Designing an antibody Fv against the sulfurtransferase GlpE

The binder covers a patch of bacterial thiosulfate sulfurtransferase GlpE where loops meet helices, mixing hydrophobic side chains with polar groups and exposed backbone. Every structure and outcome here is a computed estimate from structure prediction, and nothing has been measured.

The target sequence: MSTFKHLSVDQAQQLLQDDNCQIVDIRDQQSYSLNHIEGATHLHNENVAGFVDAADKNAPLIVYCYHGNSSQGAAQYFANQGFAEVYSMDGGFEQWRQLYPSVSDN

The starting Fv: VH: EVQLQQSGAELVKPGASVKLSCTASGFIFIFYIIHWVKQRPEQGLEWIGRIFPYSGDTKYDPKFQGKATITADTSSNSAYLQLSSLTSEDTAVYYCSRSYDDVYLKYWGQGTLVTVSA VL: DIQMTQSPSSLSASLGGKVTITCKASQDIRNYLAWYQHKPGKGPRLLIHYASYLEPGIPSRFSGSGSGRDYSFSISNLEPEDIATYYCLQYYSLSTFGGGTKLEIK

Predicted complex (target, then binder):
């Protein structure tokens, strides 16, 4: 029985203080490049399988999208792939950027 | 870029079935809801239903229950619309669309014309 | 299920003029309403979401307003490229299009 948990933006910021915490961004490439949470891996069709294969499935995983809706289904996917501790961040990147720092590839 | 590439036009006979495809790129297919929309010139746009590709979970407008079946194949990043027991009322252009963060329809395919003719 | 009544079904207007299209929902849809432009041979184009939020790249002569059950969409300073059919879509519960408004320029 594997399922994901909800995580607020504040709780996500606190959890990311753990060096072991993983974070993934499932938004489109342009959104990620423009602005994203520092340390987030951008997932896309070409790397999602490789990420699942290589990841430490016992480490916490935070999944975020634009507003926290699509990340819930994605978080359930990762839970079903054997990740023991998966979170969907409520409010998504749009809420994160109002409260906390972010980085750009540009 | 988000792209939805739809299959080609279909000419089919009344009473038959047809299966239309929508192949996605530029996003992680299994994480985003795919919608299907019917367009007839005099009837406008009609929402048919949606699927969440990872779970296969579907929802339909009541007018299309029994008429439309939406499926997805995650190995090919494709969603499908099957229309059964075709009549002249099914002659239309059919669009697939992807929601923005599981809310409103933002990204659209080019449409597939289905013509039902004796 | 939620029904959408869109008015008028057709409009004829002059270049440079202004038109207004309305949609009425059968229940409160809490601003979960989008407006689309549809031209033959192309997929629908999203103009406005959440009743009033203009999509990036859409000219400011398009606007939306309303709340509850009653929503309006306007195009000012009409241009030849605005010849199209316009639709509202509620996305509060499932999705329902309005009946459409065909705009012609005379």
């Amino acid at each position: 029985m594997s399922t994901f948990k909800h995580l607020s933006v504040d709780q996500a910021q606190q959890l990311l203080q753990d060096d072991n915490c993983q974070i993934v961004d499932i938004r489109d490439q342009q959104s990620y490049s423009l602005n994203h949470i520092e340390g987030a891996t951008h997932l896309h069709n070409e790397n999602v399988a490789g990420f699942v294969d290589a990841a430490d499935k016992n480490a916490p995983l935070i999944v975020y999208c634009y507003h926290g809706n699509s990340s819930q289904g994605a978080a359930q996917y990762f839970a079903n792939q054997g990740f023991a501790e998966v979170y969907s961040m409520d409010g998504g990147f749009e809420q994160w950027r109002q409260l906390y720092p972010s980085v750009s590839d540009n | 870029e988000v792209q939805l590439q739809q299959s080609g036009a279909e000419l089919v006979k009344p009473g038959a079935s047809v299966k239309l495809s929508c192949t996605a790129s530029g996003f992680i297919f299994i994480f985003y809801i795919i919608h299907w929309v019917k367009q007839r010139p005099e009837q406008g746009l009609e929402w048919i239903g949606r699927i969440f590709p990872y779970s296969g979970d579907t929802k339909y407008d009541p007018k299309f229950q029994g008429k439309a079946t939406i499926t997805a194949d995650t190995s090919s990043n494709s969603a499908y619309l099957q229309l059964s027991s075709l009549t002249s009322e099914d002659t239309a252009v059919y669009y697939c669309s992807r929601s923005y963060d599981d809310v409103y329809l933002k990204y659209w395919g080019q449409g597939t014309l289905v013509t039902v003719s004796a | 299920d939620i029904q959408m009544t869109q008015s008028p079904s057709s409009l004829s207007a002059s270049l440079g003029g202004k038109v207004t299209i309305t949609c009425k929902a059968s229940q409160d849809i809490r601003n979960y309403l989008a407006w689309y432009q549809h031209k033959p041979g192309k997929g629908p184009r999203l103009l406005i979401h959440y009743a009033s939020y203009l999509e990036p790249g859409i000219p400011s002569r398009f606007s939306g307003s309303g709340s509850g059950r009653d929503y309006s969409f306007s195009i000012s300073n009409l241009e030849p490229e605005d010849i199209a059919t316009y639709y509202c879509l509620q996305y509060y519960s499932l999705s329902t299009f309005g009946g459409g408004t065909k705009l012609e320029i005379k």

HC and LC denote the binder's heavy and light chains, each numbered sequentially. At the start, HC CDR-H1 lies across target Ile26, Leu43, His44, Asn45 and Tyr77. CDR-H2 meets target Gly73, Tyr77 and Asn80, while CDR-H3 meets target Tyr66, His67, Asn69 and Ser70. Each candidate is made from, and compared with, the best design so far, called the template.

1. HC Tyr54, in CDR-H2, rests against target Tyr77 and hydrogen-bonds to target Asn80. Is predicted binding tighter or looser after HC Y54S? Looser. The serine only grazes target Gly73, the binder shifts, and HC Phe52 loses its contact with that glycine. Serine keeps a hydroxyl but is probably too short to reach either of the tyrosine's partners.

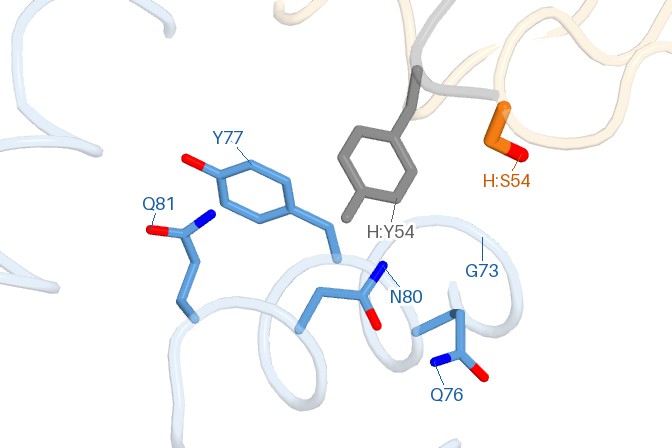
HC Y54S near target Gly73, Tyr77 and Asn80, with the old side chain gray, the new one orange and target residues blue. Only one of the repeated predictions is pictured each time, with dashes for its possible hydrogen bonds; the discussion ignores those that don't recur across predictions.

2. HC Ile30 touches target Tyr77, HC Tyr100 touches target Tyr66 and His67, and LC Tyr53 has no stable contact. Does HC I30M/Y100R with LC Y53S compromise recognition of the target? No, predicted recognition is about the same, and the template stays. HC Met30 keeps target Tyr77, HC Arg100 keeps only target Tyr66, and LC Ser53 makes no lasting contact. Long, flexible side chains seem able to stand in at both HC sites.

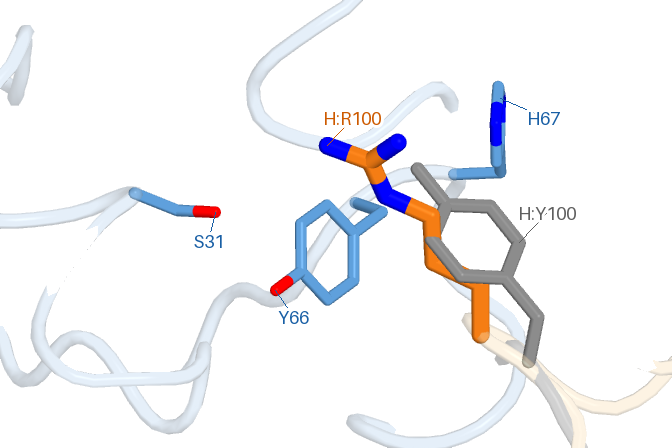
HC Y100R beside target Ser31, Tyr66 and His67.

3. In CDR-H1, HC Ile28 lies against target Ile26, Leu43 and His44, HC Ile30 meets target Tyr77, and HC Ile33 has no regular partner. Does HC I28L/I30M/I33W make this a weaker binder? No, it is predicted to be a stronger one, and it becomes the template. HC Leu28 adds target Asn45 and Val48, HC Met30 also reaches Val48, and HC Trp33 makes no steady contact. Elsewhere, HC Arg98 gains a hydrogen bond to target Tyr66. Fuller coverage of the hydrophobic patch may explain the gain, though no single change can take the credit.

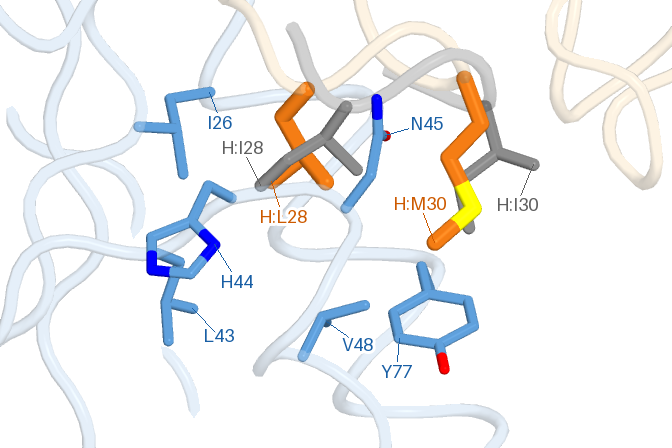
HC I28L/I30M among target Ile26, Leu43, His44, Asn45, Val48 and Tyr77.

4. HC Tyr54 offers its ring to target Tyr77 and its hydroxyl to target Asn80. Should we expect tighter or looser binding after HC Y54F? Much looser. Phenylalanine still meets target Tyr77 but cannot make the hydrogen bond, and CDR-H1 loses some contacts too. Since only the hydroxyl is removed, its bond to target Asn80 probably helps seat the binder.

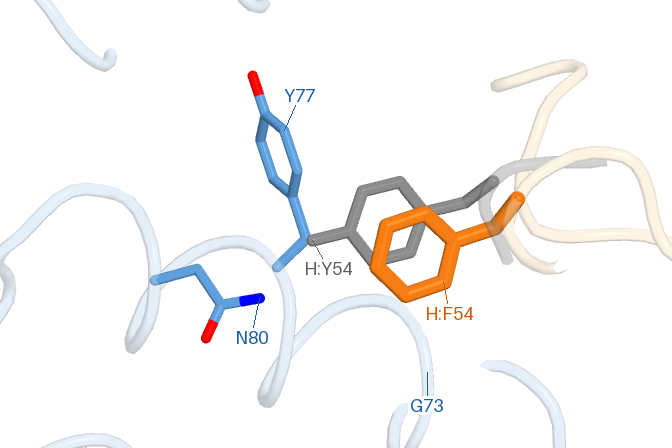
HC Y54F beside target Gly73, Tyr77 and Asn80.

5. HC Leu28 covers the patch around target Ile26. HC Tyr32 hydrogen-bonds to that residue's backbone and touches target Tyr66 and Ser70, while HC Arg98 hydrogen-bonds to target Tyr66. Does HC L28E/Y32L/R98P compromise recognition? Yes, predicted recognition suffers badly. The binder moves, HC Glu28 keeps only target Asn45, and the other new residues have no stable partners. A charge on a hydrophobic patch and the missing hydrogen bonds could each contribute.

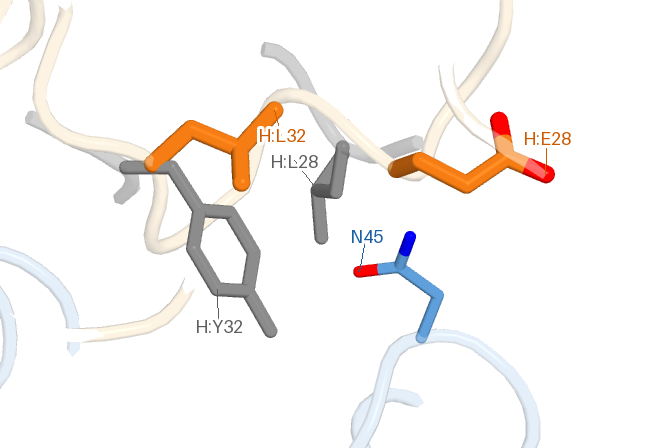
HC L28E/Y32L near target Asn45, with the old binder laid onto the new pose.

6. HC Leu28 and Met30 both reach target Val48, Met30 also meets target Tyr77, and HC Tyr100 lies against target Tyr66 and His67. Does HC L28I/M30S/Y100P weaken the binder? Yes, it is predicted to be far weaker. HC Ile28 gives up target Asn45 and Val48, HC Ser30 has no lasting contact, and HC Pro100 just brushes target Ser70. Lost reach is a plausible common cause, and proline may also distort CDR-H3.

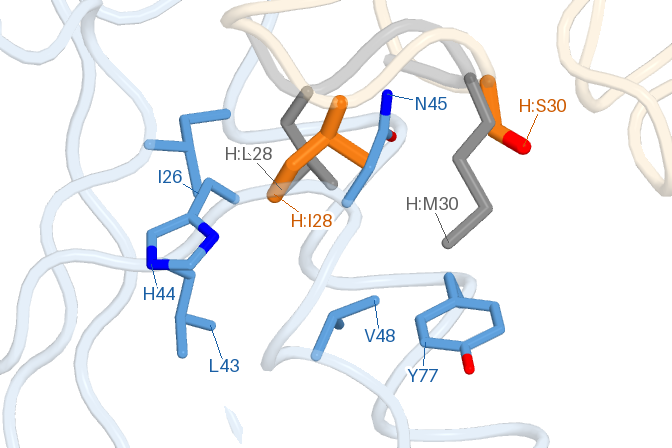
HC L28I/M30S facing target Ile26, Leu43, His44, Asn45, Val48 and Tyr77.

7. HC Tyr100 contacts target Tyr66 and His67, while LC Ser95, in CDR-L3, has no steady partner. Is modelled binding tighter or looser after HC Y100R with LC S95P? Tighter, and this candidate becomes the template. HC Arg100 keeps target Tyr66, and LC Pro95 makes no stable contact. HC Arg98 trades its bond to target Tyr66 for a salt bridge with target Asp28, and the HC Phe31 backbone bonds to target Ser70. These rearrangements may supply the gain. Arginine was also part of the neutral candidate 2, so it cannot be credited alone.

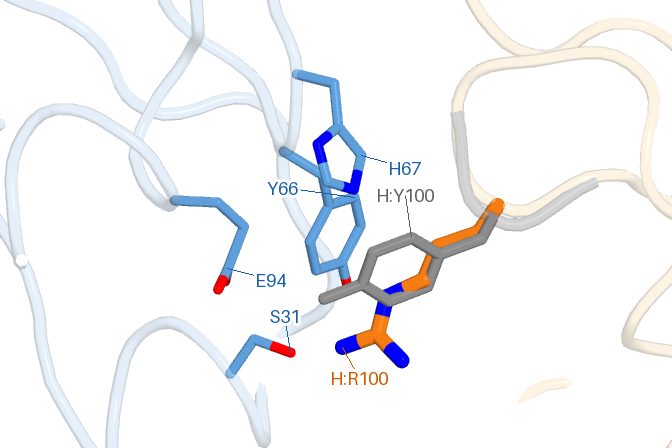
HC Y100R with target Ser31, Tyr66, His67 and Glu94.

8. HC Arg100, in CDR-H3, lies against target Tyr66. Does HC R100T compromise recognition? Yes, severely, according to the prediction. Threonine holds no contact, and the salt bridge between HC Arg98 and target Asp28 disappears. This position seems to need a side chain that reaches target Tyr66, as tyrosine and arginine both do.

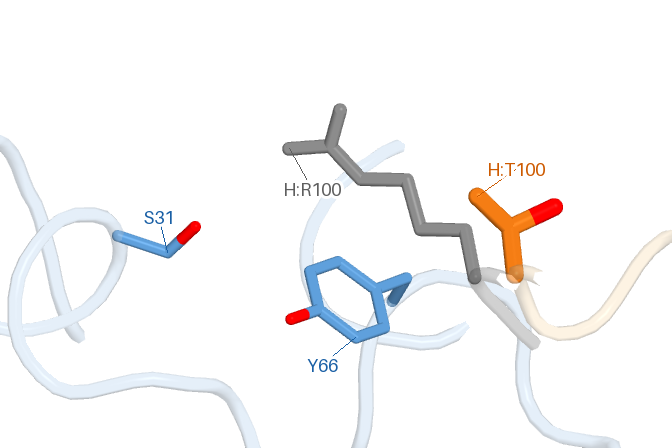
HC R100T near target Ser31 and Tyr66.

9. HC Lys106, in CDR-H3, has no consistent contact with the target. Does HC K106D make this a weaker binder? No, the prediction is a stronger one, which becomes the template. The aspartate sits near target Asp28, a pairing of like charges that would normally repel, so its own contacts do not explain the result. The benefit may be indirect: HC Tyr32 gains a hydrogen bond to the backbone of target Asp28, and HC Phe52 gains target Ser70, although some other contacts are lost.

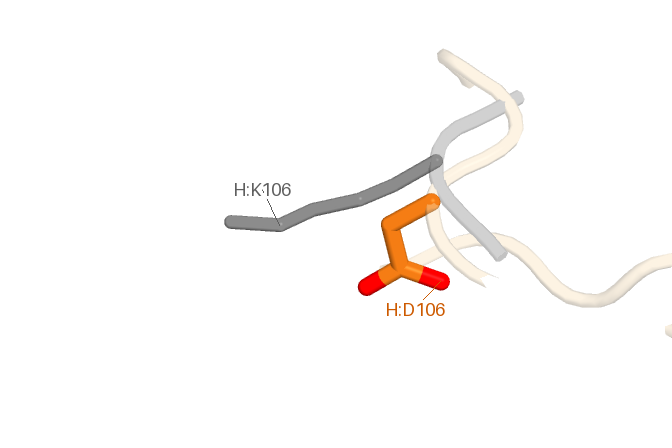
HC K106D, with no target residue close enough to be drawn.

10. HC Phe52 covers target Ser70 and Gly73. HC Asp101 nestles against target Cys65, His67 and Asn69, hydrogen-bonding to the backbone of His67, Asn69 and Ser70. Is predicted binding tighter or looser after HC F52I/D101L? Far looser. No reliable placement of the binder emerges, so new contacts cannot be read. A carboxylate suits a loop that presents backbone NH groups, and leucine cannot accept their hydrogen bonds. That is a likely cause, though losing the ring at HC 52 may also matter.

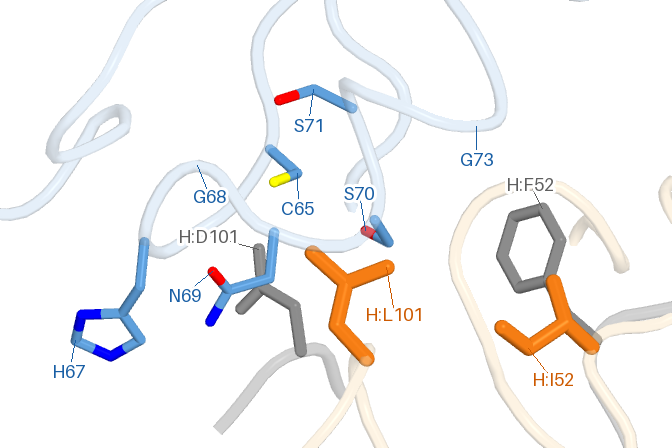
HC F52I/D101L laid onto the earlier pose, near target Cys65, His67, Asn69, Ser70 and Gly73.

11. HC Tyr54 engages target Tyr77 and Asn80, while HC Asp102 has no regular partner. Does HC Y54L/D102N compromise recognition? Yes, predicted recognition falls sharply. HC Leu54 touches target Tyr77 without bonding to Asn80, HC Asn102 makes no stable contact, and HC Phe52 loses target Ser70 and Gly73. This fits the earlier signs that HC 54 needs both reach and a hydroxyl, although the second change may contribute.

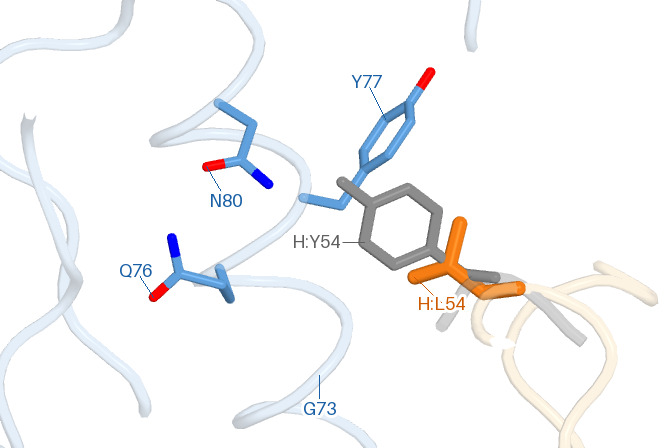
HC Y54L beside target Gly73, Gln76, Tyr77 and Asn80.

12. HC Leu28 spans target Ile26, Leu43, His44, Asn45 and Val48, and HC Phe31 sits against target Ile26, Ala74 and Tyr77. Does HC L28N/F31Y weaken the binder? Yes, it is expected to be much weaker. Its position on the target becomes uncertain. Both changes bring polar groups to a largely hydrophobic surface, where they may shed water without finding partners.

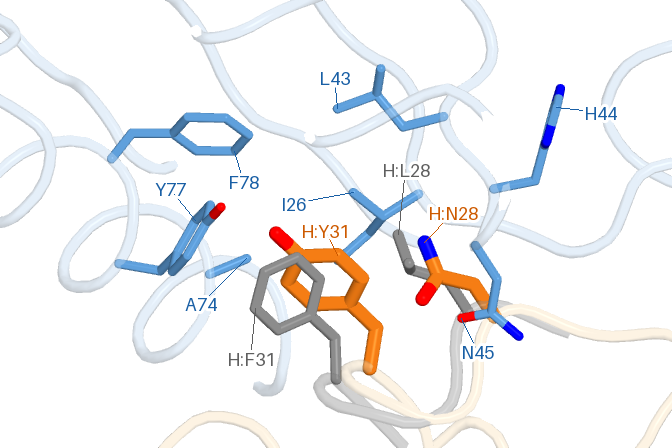
HC L28N/F31Y laid onto the earlier pose, near target Ile26, Leu43, His44, Ala74 and Tyr77.

13. HC Phe27 bonds through its backbone to target Asn45, HC Leu28 covers the neighboring hydrophobic patch, and HC Asp101 bonds to the backbone around target Asn69. Is computed binding tighter or looser after HC F27Y/L28S/D101P? Much looser. The binder finds no convincing fit. Serine offers little hydrophobic surface, and proline has neither a carboxylate nor a backbone NH, so either could be responsible. The effect of HC Tyr27 cannot be separated out.

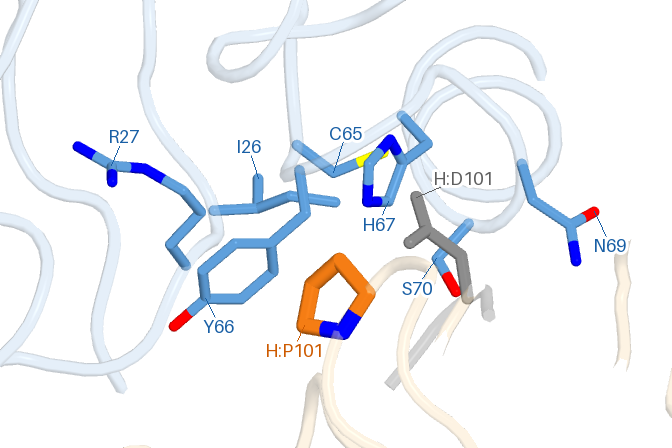
HC D101P beside target Cys65, Tyr66, His67, Asn69 and Ser70.

14. HC Phe31 meets target Ile26, Ala74 and Tyr77, HC Arg98 pairs with target Asp28, and HC Asp102 has no lasting contact. Does HC F31H/R98G/D102K compromise recognition? Yes, heavily in the model, which gives no dependable arrangement of the complex. Histidine is more polar than phenylalanine, glycine cannot form the salt bridge, and lysine reverses a charge in CDR-H3. Any of these might contribute.

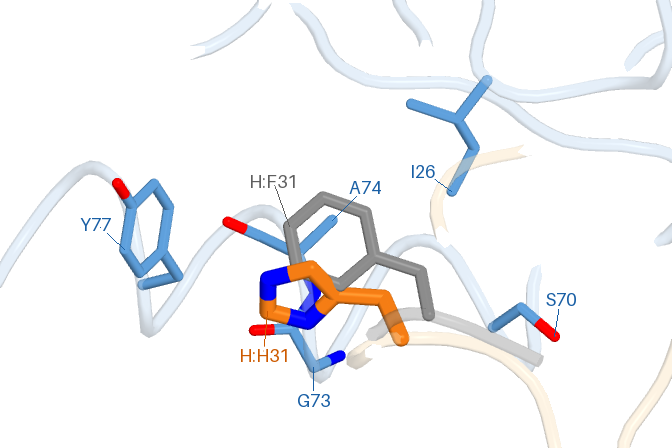
HC F31H among target Ile26, Ser70, Gly73, Ala74 and Tyr77.

15. HC Met30 touches target Val48 and Tyr77, HC Arg100 touches target Tyr66, and HC Asp101 bonds to the backbone around target Asn69. Does HC M30V/R100L/D101L make this a weaker binder? Yes, far weaker by prediction, and its placement is unresolved. Shorter side chains at HC 30 and 100 may miss their partners, while leucine at HC 101 cannot make the carboxylate's hydrogen bonds.

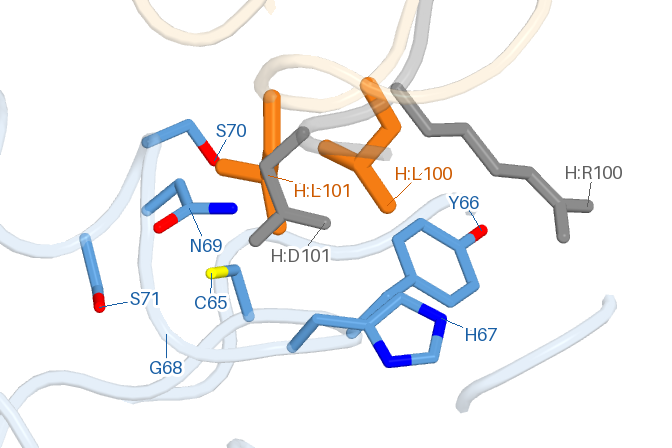
HC R100L/D101L laid onto the earlier pose, near target Cys65, Tyr66, His67, Asn69 and Ser70.

The best design is candidate 9, which carries HC I28L/I30M/I33W/Y100R/K106D and LC S95P. Its interface is modelled with confidence, and it is predicted to bind far better than the starting Fv.

Its sequence: VH: EVQLQQSGAELVKPGASVKLSCTASGFLFMFYWIHWVKQRPEQGLEWIGRIFPYSGDTKYDPKFQGKATITADTSSNSAYLQLSSLTSEDTAVYYCSRSRDDVYLDYWGQGTLVTVSA VL: DIQMTQSPSSLSASLGGKVTITCKASQDIRNYLAWYQHKPGKGPRLLIHYASYLEPGIPSRFSGSGSGRDYSFSISNLEPEDIATYYCLQYYSLPTFGGGTKLEIK

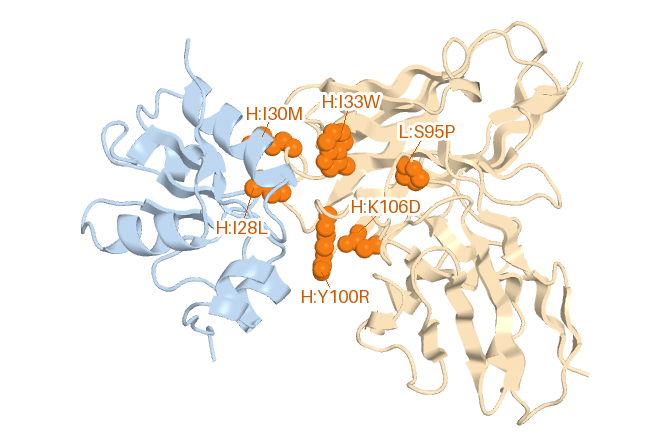
The final complex, with the target pale blue, the binder pale orange and the side chains that differ from the start as orange spheres.

On this target, the predictions favor an interface carried by the heavy chain. In CDR-H1, they favor hydrophobic side chains, Leu28, Met30 and Phe31, over target Ile26, Leu43, Val48, Ala74 and Tyr77. Hydrogen bonds flank this patch, from the backbone of HC Phe27 and Phe29 to target Asn45, and from HC Tyr32 to target Ile26 and Asp28. In CDR-H2, Phe52 covers target Ser70 and Gly73, and Tyr54 appears to need both its ring for target Tyr77 and its hydroxyl for target Asn80.

In CDR-H3, the favored design has Arg98 opposite target Asp28, a long side chain at HC 100 against target Tyr66, and Asp101 bonded to the backbone of target His67, Asn69 and Ser70. Aspartate is also preferred to lysine at HC 106, for reasons that remain unclear. The predictions argue most directly against removing the hydroxyl at HC 54 or shortening HC 100 to threonine. Combined changes also warn against polar residues on the hydrophobic patch and against replacing HC Arg98 or Asp101.